# Side-chain replacements in a minibinder against a fungal glutaredoxin domain

A tyrosine, lying with a proline between two cysteines, was the most distinctive residue of the binding site on the target, a glutaredoxin domain-containing protein from Fungi incertae sedis.

Target sequence: MSRAALDKINQLIASNAVMVFSKSYCPYCRRAKGALDDLKVAYNALELDMTNDGSDLQAALKELTGQRTVPNIFIHQKHIGGCDDLLAGITNQSVQQLLTSKST

Starting minibinder, 83 residues: GFSREERRFLREVGRLLERMLRGEAPLEYFELMRRHPRYARRVMRLAPLPSFPDPPMTPEEMVRYLAESGYARRLAEAVRRAQ

In silico complex, binder last:
Amino acid sequence: MSRAALDKINQLIASNAVMVFSKSYCPYCRRAKGALDDLKVAYNALELDMTNDGSDLQAALKELTGQRTVPNIFIHQKHIGGCDDLLAGITNQSVQQLLTSKST
Amino acid sequence: GFSREERRFLREVGRLLERMLRGEAPLEYFELMRRHPRYARRVMRLAPLPSFPDPPMTPEEMVRYLAESGYARRLAEAVRRAQ
Repeated sequence: MSRAALDKINQLIASNAVMVFSKSYCPYCRRAKGALDDLKVAYNALELDMTNDGSDLQAALKELTGQRTVPNIFIHQKHIGGCDDLLAGITNQSVQQLLTSKST
Repeated sequence: GFSREERRFLREVGRLLERMLRGEAPLEYFELMRRHPRYARRVMRLAPLPSFPDPPMTPEEMVRYLAESGYARRLAEAVRRAQ
């Protein structure tokens, strides 16, 4: 696991209210992005299969969160998880609450 | 409805899905979807993904998953109906 990769992951998580680590071919990543679009939520996404350091970043994400799969989603630095976790959080409103909690 | 350009996209998607159903691994499917993200989003709404498994890690594994899970068949049918 690369220290540079861990630093990059942490920087992306800290600097984006919603951060999606993704792979461009993954339909579950596309579904998660679609759900965020439906909520009119701005997000940043990094396509791990399109970056030279993608393998290192994915390993760093596994070390940080225990999750090796994509999508790997963070909202206000909180690890949400994957597509299933996002959709469940939208259904039970916890995602919407997390998105608005920083404005109070 | 779908625009003229979106219908052309649907025809290409349908062709690639039929190749998957014949046992081919047309990785061009992923390139097509990547190049046209808005069209890809609309096409994916035509048929539900299966329940949320631990997704495959490579494009080749993903093609097999799409074929074996029944998703490629369901989407191909929906694409034909939309044309």

All structures and binding changes were computed predictions, not laboratory measurements. Each variant carried one replacement and was compared with the incumbent, the best design up to that point.

## 1. Asparagine in place of Arg41

In the binder's third helix, Arg41 lay against target Gly34 and formed salt bridges with Asp37 and Asp38. The asparagine variant was predicted to bind far more strongly and became the incumbent. Asn41 kept the Gly34 contact, while binder Arg45 gained a hydrogen bond to that glycine's backbone despite nearing the target's like-charged Arg31. A shorter side chain may have let the helix settle better.

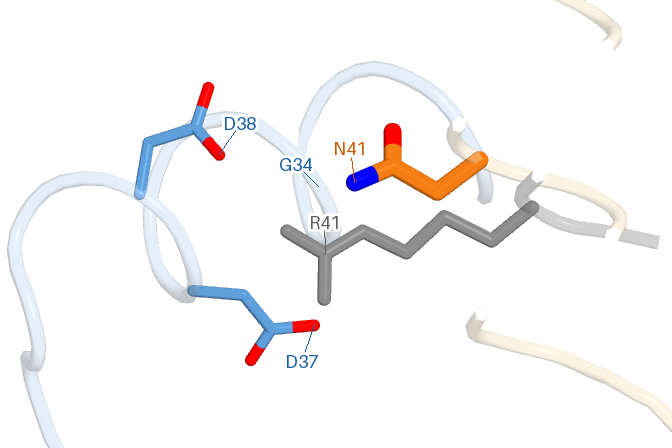
Asparagine (orange) in place of Arg41 (gray), with target Gly34, Asp37 and Asp38 (blue). The close-ups each come from a single predicted structure, whose polar contacts are dashed; some don't hold up in repeat predictions, and the text doesn't count them.

## 2. Threonine in place of Pro59

Pro59, in the binder's fourth helix, rested on target Tyr25. With threonine, predicted affinity was severely compromised. No reliable bound arrangement emerged, suggesting that proline's rigid ring both suited the aromatic surface and positioned the helix.

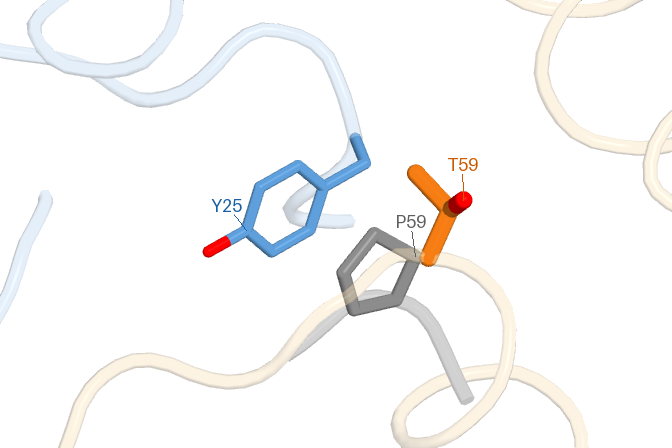
Threonine in place of Pro59, with target Tyr25.

## 3. Tryptophan in place of Leu49

The binder's loop residue Leu49 nestled among target Pro27, Tyr28 and Arg31. Modelled binding strongly favored the incumbent over the tryptophan variant. The complex could not be placed with confidence, probably because the indole was too large for this recess.

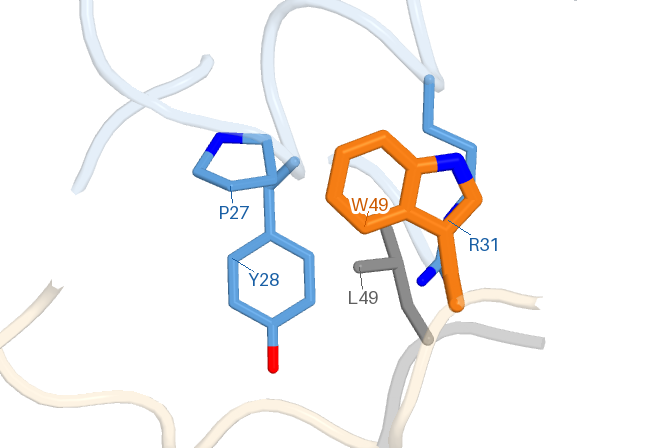
Tryptophan in place of Leu49, with target Pro27, Tyr28 and Arg31.

## 4. Threonine in place of Met62

From the binder's fourth helix, Met62 reached target Pro27. The threonine variant was expected to bind less strongly. Thr62 touched target Tyr25 instead, and binder Phe52 picked up Pro27. A short, polar branch seemed a poor substitute for methionine's nonpolar reach.

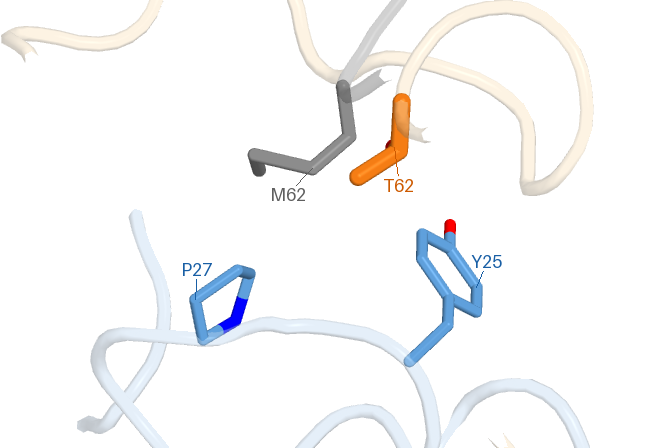
Threonine in place of Met62, with target Tyr25 and Pro27.

## 5. Alanine in place of Phe30

Phe30, in the binder's second helix, leaned on target Tyr25. Computed affinity fell sharply with alanine. The binding geometry became uncertain, plausibly because a methyl group could not cover the tyrosine as an aromatic ring had.

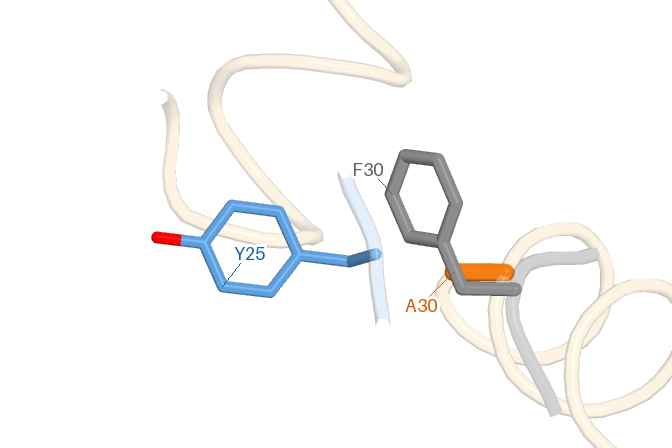
Alanine in place of Phe30, laid onto the earlier design's pose, with target Tyr25.

## 6. Tryptophan in place of Pro37

Pro37, in the binder's third helix, only grazed target Arg30. Against the tryptophan variant, the incumbent held a large advantage in predicted binding. No dependable complex was obtained. So slight an original contact did not explain this, although added bulk or an altered helix might.

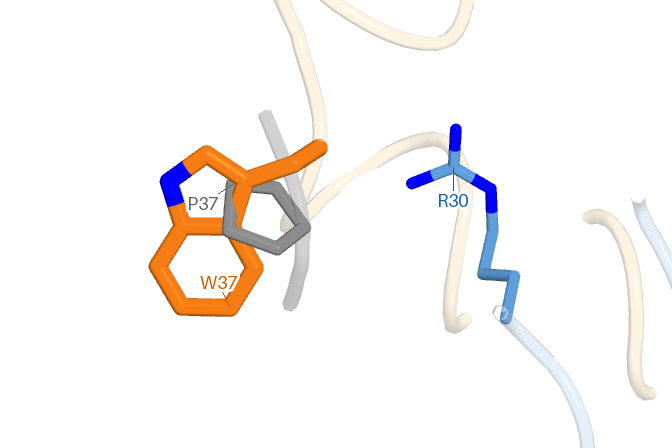
Tryptophan in place of Pro37, with target Arg30.

## 7. Tryptophan in place of Met57

The binder's loop residue Met57 made a backbone hydrogen bond with target Tyr25. The tryptophan variant was predicted to bind more weakly. That bond survived, but binder Arg45 moved away from target Arg31 and lost its hydrogen bond to Gly34, hinting that the bulky ring shifted the binder.

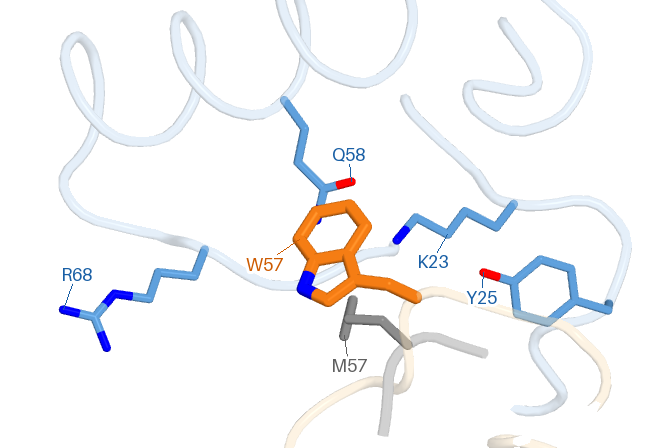
Tryptophan in place of Met57, with target Lys23, Tyr25, Gln58 and Arg68.

## 8. Methionine in place of Pro50

Pro50, in the same binder loop, formed a backbone hydrogen bond with target Tyr28. Methionine greatly reduced the expected affinity. The variant found no convincing docking position, perhaps because proline had held the backbone in the shape needed for that bond.

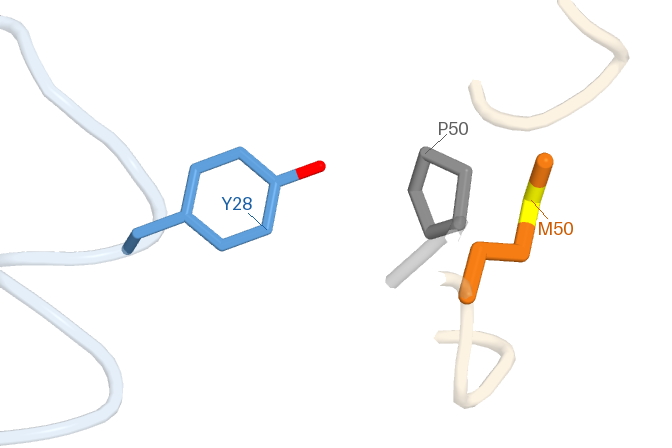
Methionine in place of Pro50, laid onto the earlier design's pose, with target Tyr28.

## 9. Phenylalanine in place of Met62

Binder Met62, in contact with target Pro27, was next exchanged for an aromatic residue. The advantage in modelled binding went to the incumbent. Phe62 touched target Tyr25, Cys26, Pro27 and Tyr28, so broader contact was no guarantee of improvement. The rigid ring may have fitted less comfortably than a flexible chain.

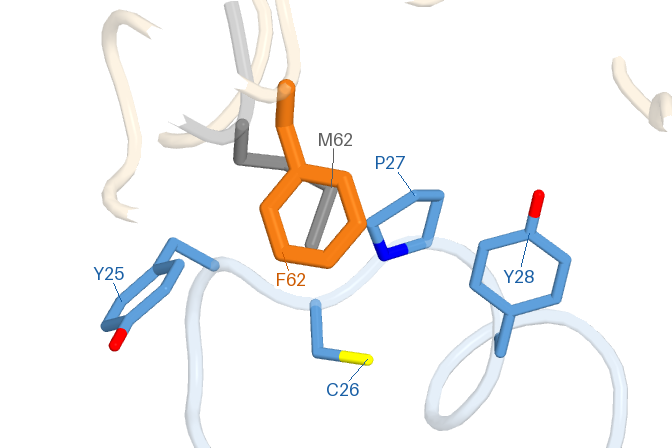
Phenylalanine in place of Met62, with target Tyr25, Cys26, Pro27 and Tyr28.

## 10. Leucine in place of Phe52

Phe52, in the binder's loop, lay against target Tyr28. The leucine variant was predicted to bind more strongly and was carried forward. Leu52 retained Tyr28 and added target Thr69, while binder Ala40 and Met62 gained contacts with target Arg30 and Tyr28, respectively. The smaller side chain possibly allowed closer seating.

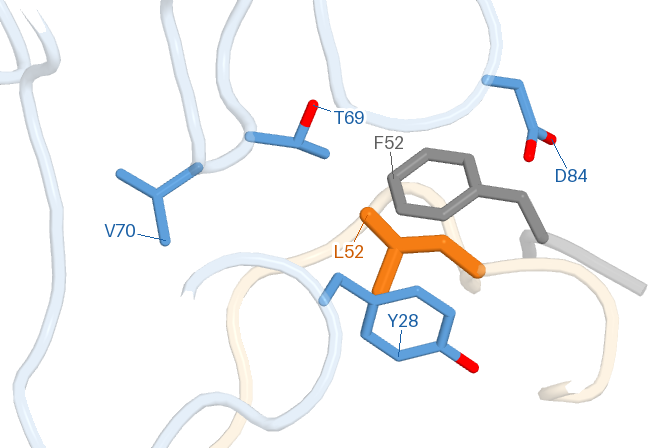
Leucine in place of Phe52, with target Tyr28, Thr69, Val70 and Asp84.

## 11. Aspartate in place of Pro56

The binder's loop residue Pro56 merely brushed target Lys23, Gln58 and Arg68. Computed affinity improved with aspartate, and this variant became the incumbent. Asp56 formed a hydrogen bond with Gln58 and a salt bridge with Arg68. Nearby, binder Pro53 engaged target Tyr28, and binder Pro55 engaged Lys23 and Arg68, although the contacts just gained by Ala40 and Met62 lapsed. A carboxylate apparently suited this polar, positively charged patch.

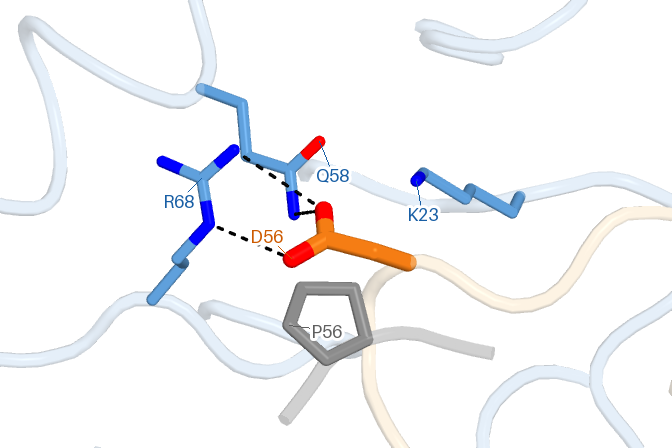
Aspartate in place of Pro56, with target Lys23, Gln58 and Arg68.

## 12. Valine in place of Leu49

Binder Leu49 still spanned target Pro27, Tyr28 and Arg31. Predicted binding heavily favored the incumbent over the valine variant. Val49 no longer reached Arg31, and binder Arg45, Leu52 and Pro53 lost contacts with target Gly34, Thr69 and Tyr28, respectively. Together with the tryptophan result, this suggested a recess closely matched to leucine.

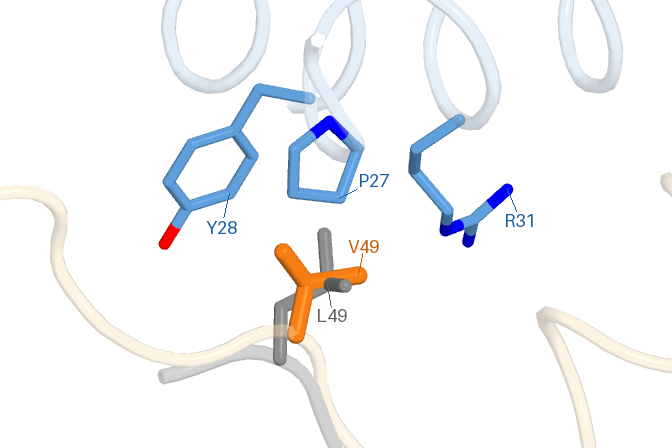
Valine in place of Leu49, with target Pro27, Tyr28 and Arg31.

## 13. Glycine in place of Ala40

Ala40, in the binder's third helix, made marginal contact with target Arg30. The glycine variant was expected to bind less strongly. Gly40 was similarly peripheral, but neighboring Asn41 came away from target Gly34. Glycine's flexibility may have loosened the helix.

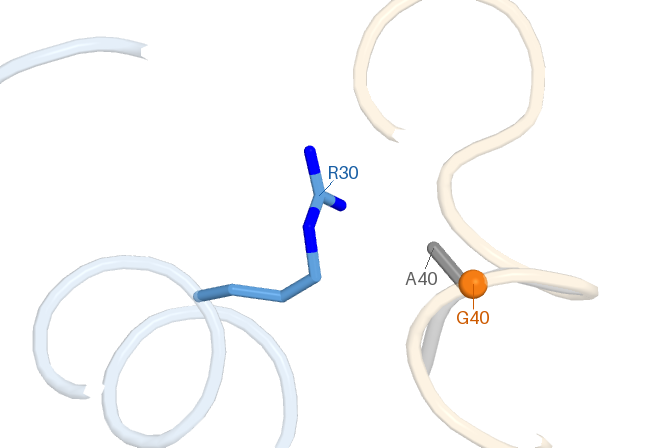
Glycine in place of Ala40, with target Arg30.

## 14. Tyrosine in place of Pro55

In the binder's loop, Pro55 rested on target Arg68 and Thr69 and made a backbone hydrogen bond with Lys23. Tyrosine compromised the predicted affinity. Tyr55 scarcely reached Arg68 and Thr69, and binder Asp56 switched its salt bridge from Arg68 to Lys23. The loop had probably rearranged without proline's constraint.

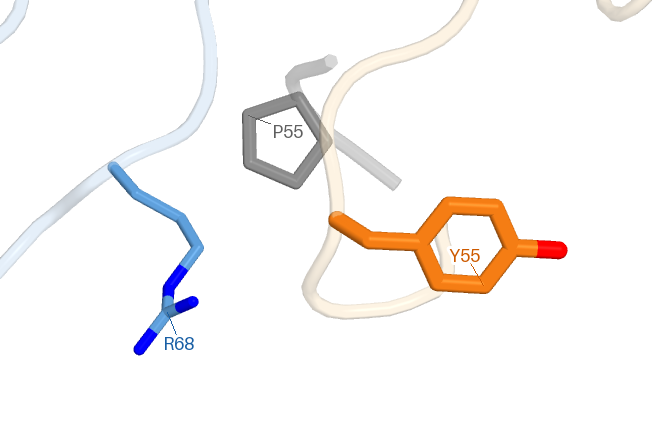
Tyrosine in place of Pro55, with the old binder laid onto the new pose and target Arg68 shown.

## 15. Valine in place of Pro53

Pro53, another proline of the binder's loop, contacted target Tyr28. In computed binding, the incumbent led the valine variant. Val53 had no consistent partner, and binder Arg45, Leu49 and Met62 lost contacts with target Gly34, Arg31 and Tyr25, respectively. A change in loop shape may have spread across the interface.

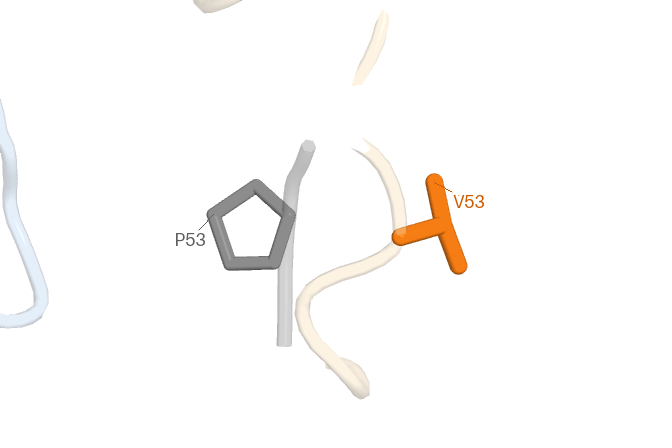
Valine in place of Pro53, with the old binder laid onto the new pose and no target residue near enough to draw.

## 16. Phenylalanine in place of Met62, alongside Leu52 and Asp56

In this incumbent, Met62 touched both target Tyr25 and Pro27. The phenylalanine variant was predicted to bind far less strongly. Phe62 kept both partners and added target Tyr28, but hydrogen bonds from binder Arg45 to target Gly34 and from binder Asp56 to target Gln58 disappeared. Accommodating the ring seemed to cost polar contacts elsewhere.

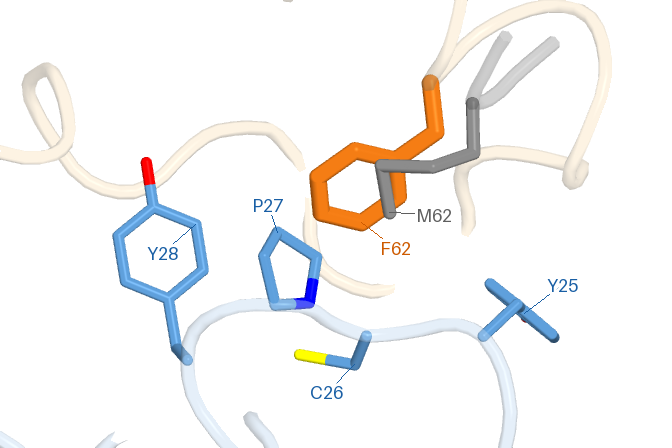
Phenylalanine in place of Met62, with target Tyr25, Cys26, Pro27 and Tyr28.

## 17. Lysine in place of Leu66

Leu66, in the binder's fourth helix, only skimmed target Pro27. Modelled affinity dropped steeply with lysine. Lys66 remained just as marginal, yet binder Asn41, Leu52 and Pro55 lost contacts with target Arg30, Thr69 and Arg68, respectively. The charge may have disturbed nonpolar packing that supported the binding face.

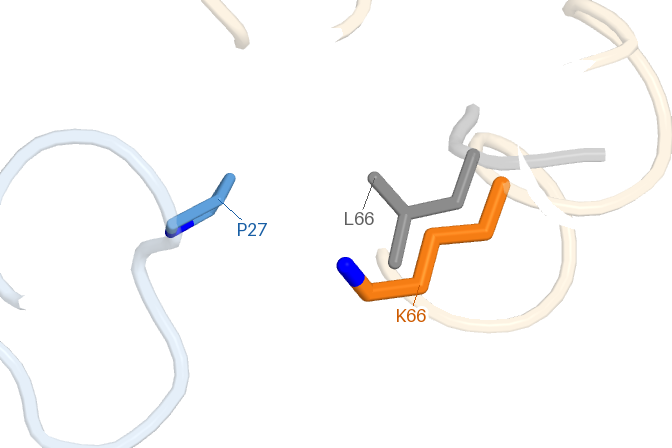
Lysine in place of Leu66, with target Pro27.

## What the predictions favored

The best design was variant 11, which combined asparagine in place of Arg41, leucine in place of Phe52 and aspartate in place of Pro56. Its interface was confidently modelled, and its predicted binding far surpassed that of the start.

Final sequence: GFSREERRFLREVGRLLERMLRGEAPLEYFELMRRHPRYANRVMRLAPLPSLPDPDMTPEEMVRYLAESGYARRLAEAVRRAQ

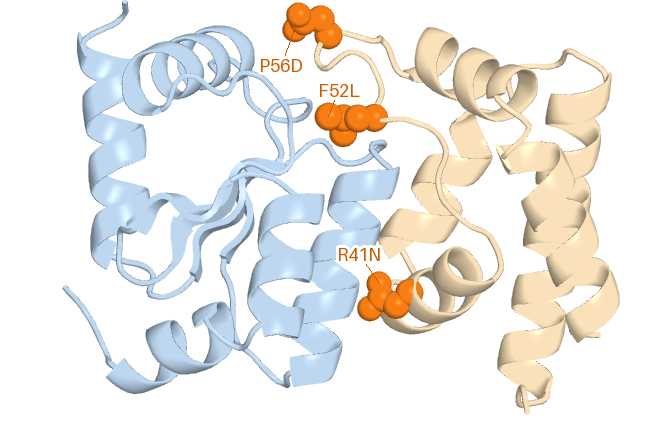
The final complex, with the target pale blue, the binder pale orange and side chains that differ from the start as orange spheres.

The predictions favored closely fitted nonpolar side chains around target Tyr25, Pro27 and Tyr28. Binder Phe30, Pro59 and Met62 covered Tyr25, Met44, Leu49 and Met62 met Pro27, and Leu49, Leu52 and Pro53 surrounded Tyr28. Among the residues tried, leucine was preferred at positions 49 and 52 and flexible methionine at 62.

Polar groups served the flanks. In the final model, binder Asn41 hydrogen-bonded to target Arg30 and Asp37, binder Arg45 paired with target Asp38, and binder Asp56 engaged target Gln58 and Arg68.

Within the binder, the predictions argued against giving up the prolines at 37, 50, 53, 55 and 59, removing the ring at 30, or resizing the side chains at 49 and 62. They also disfavored tryptophan at 57, glycine at 40 and lysine at 66, even though the last two positions hardly met the target.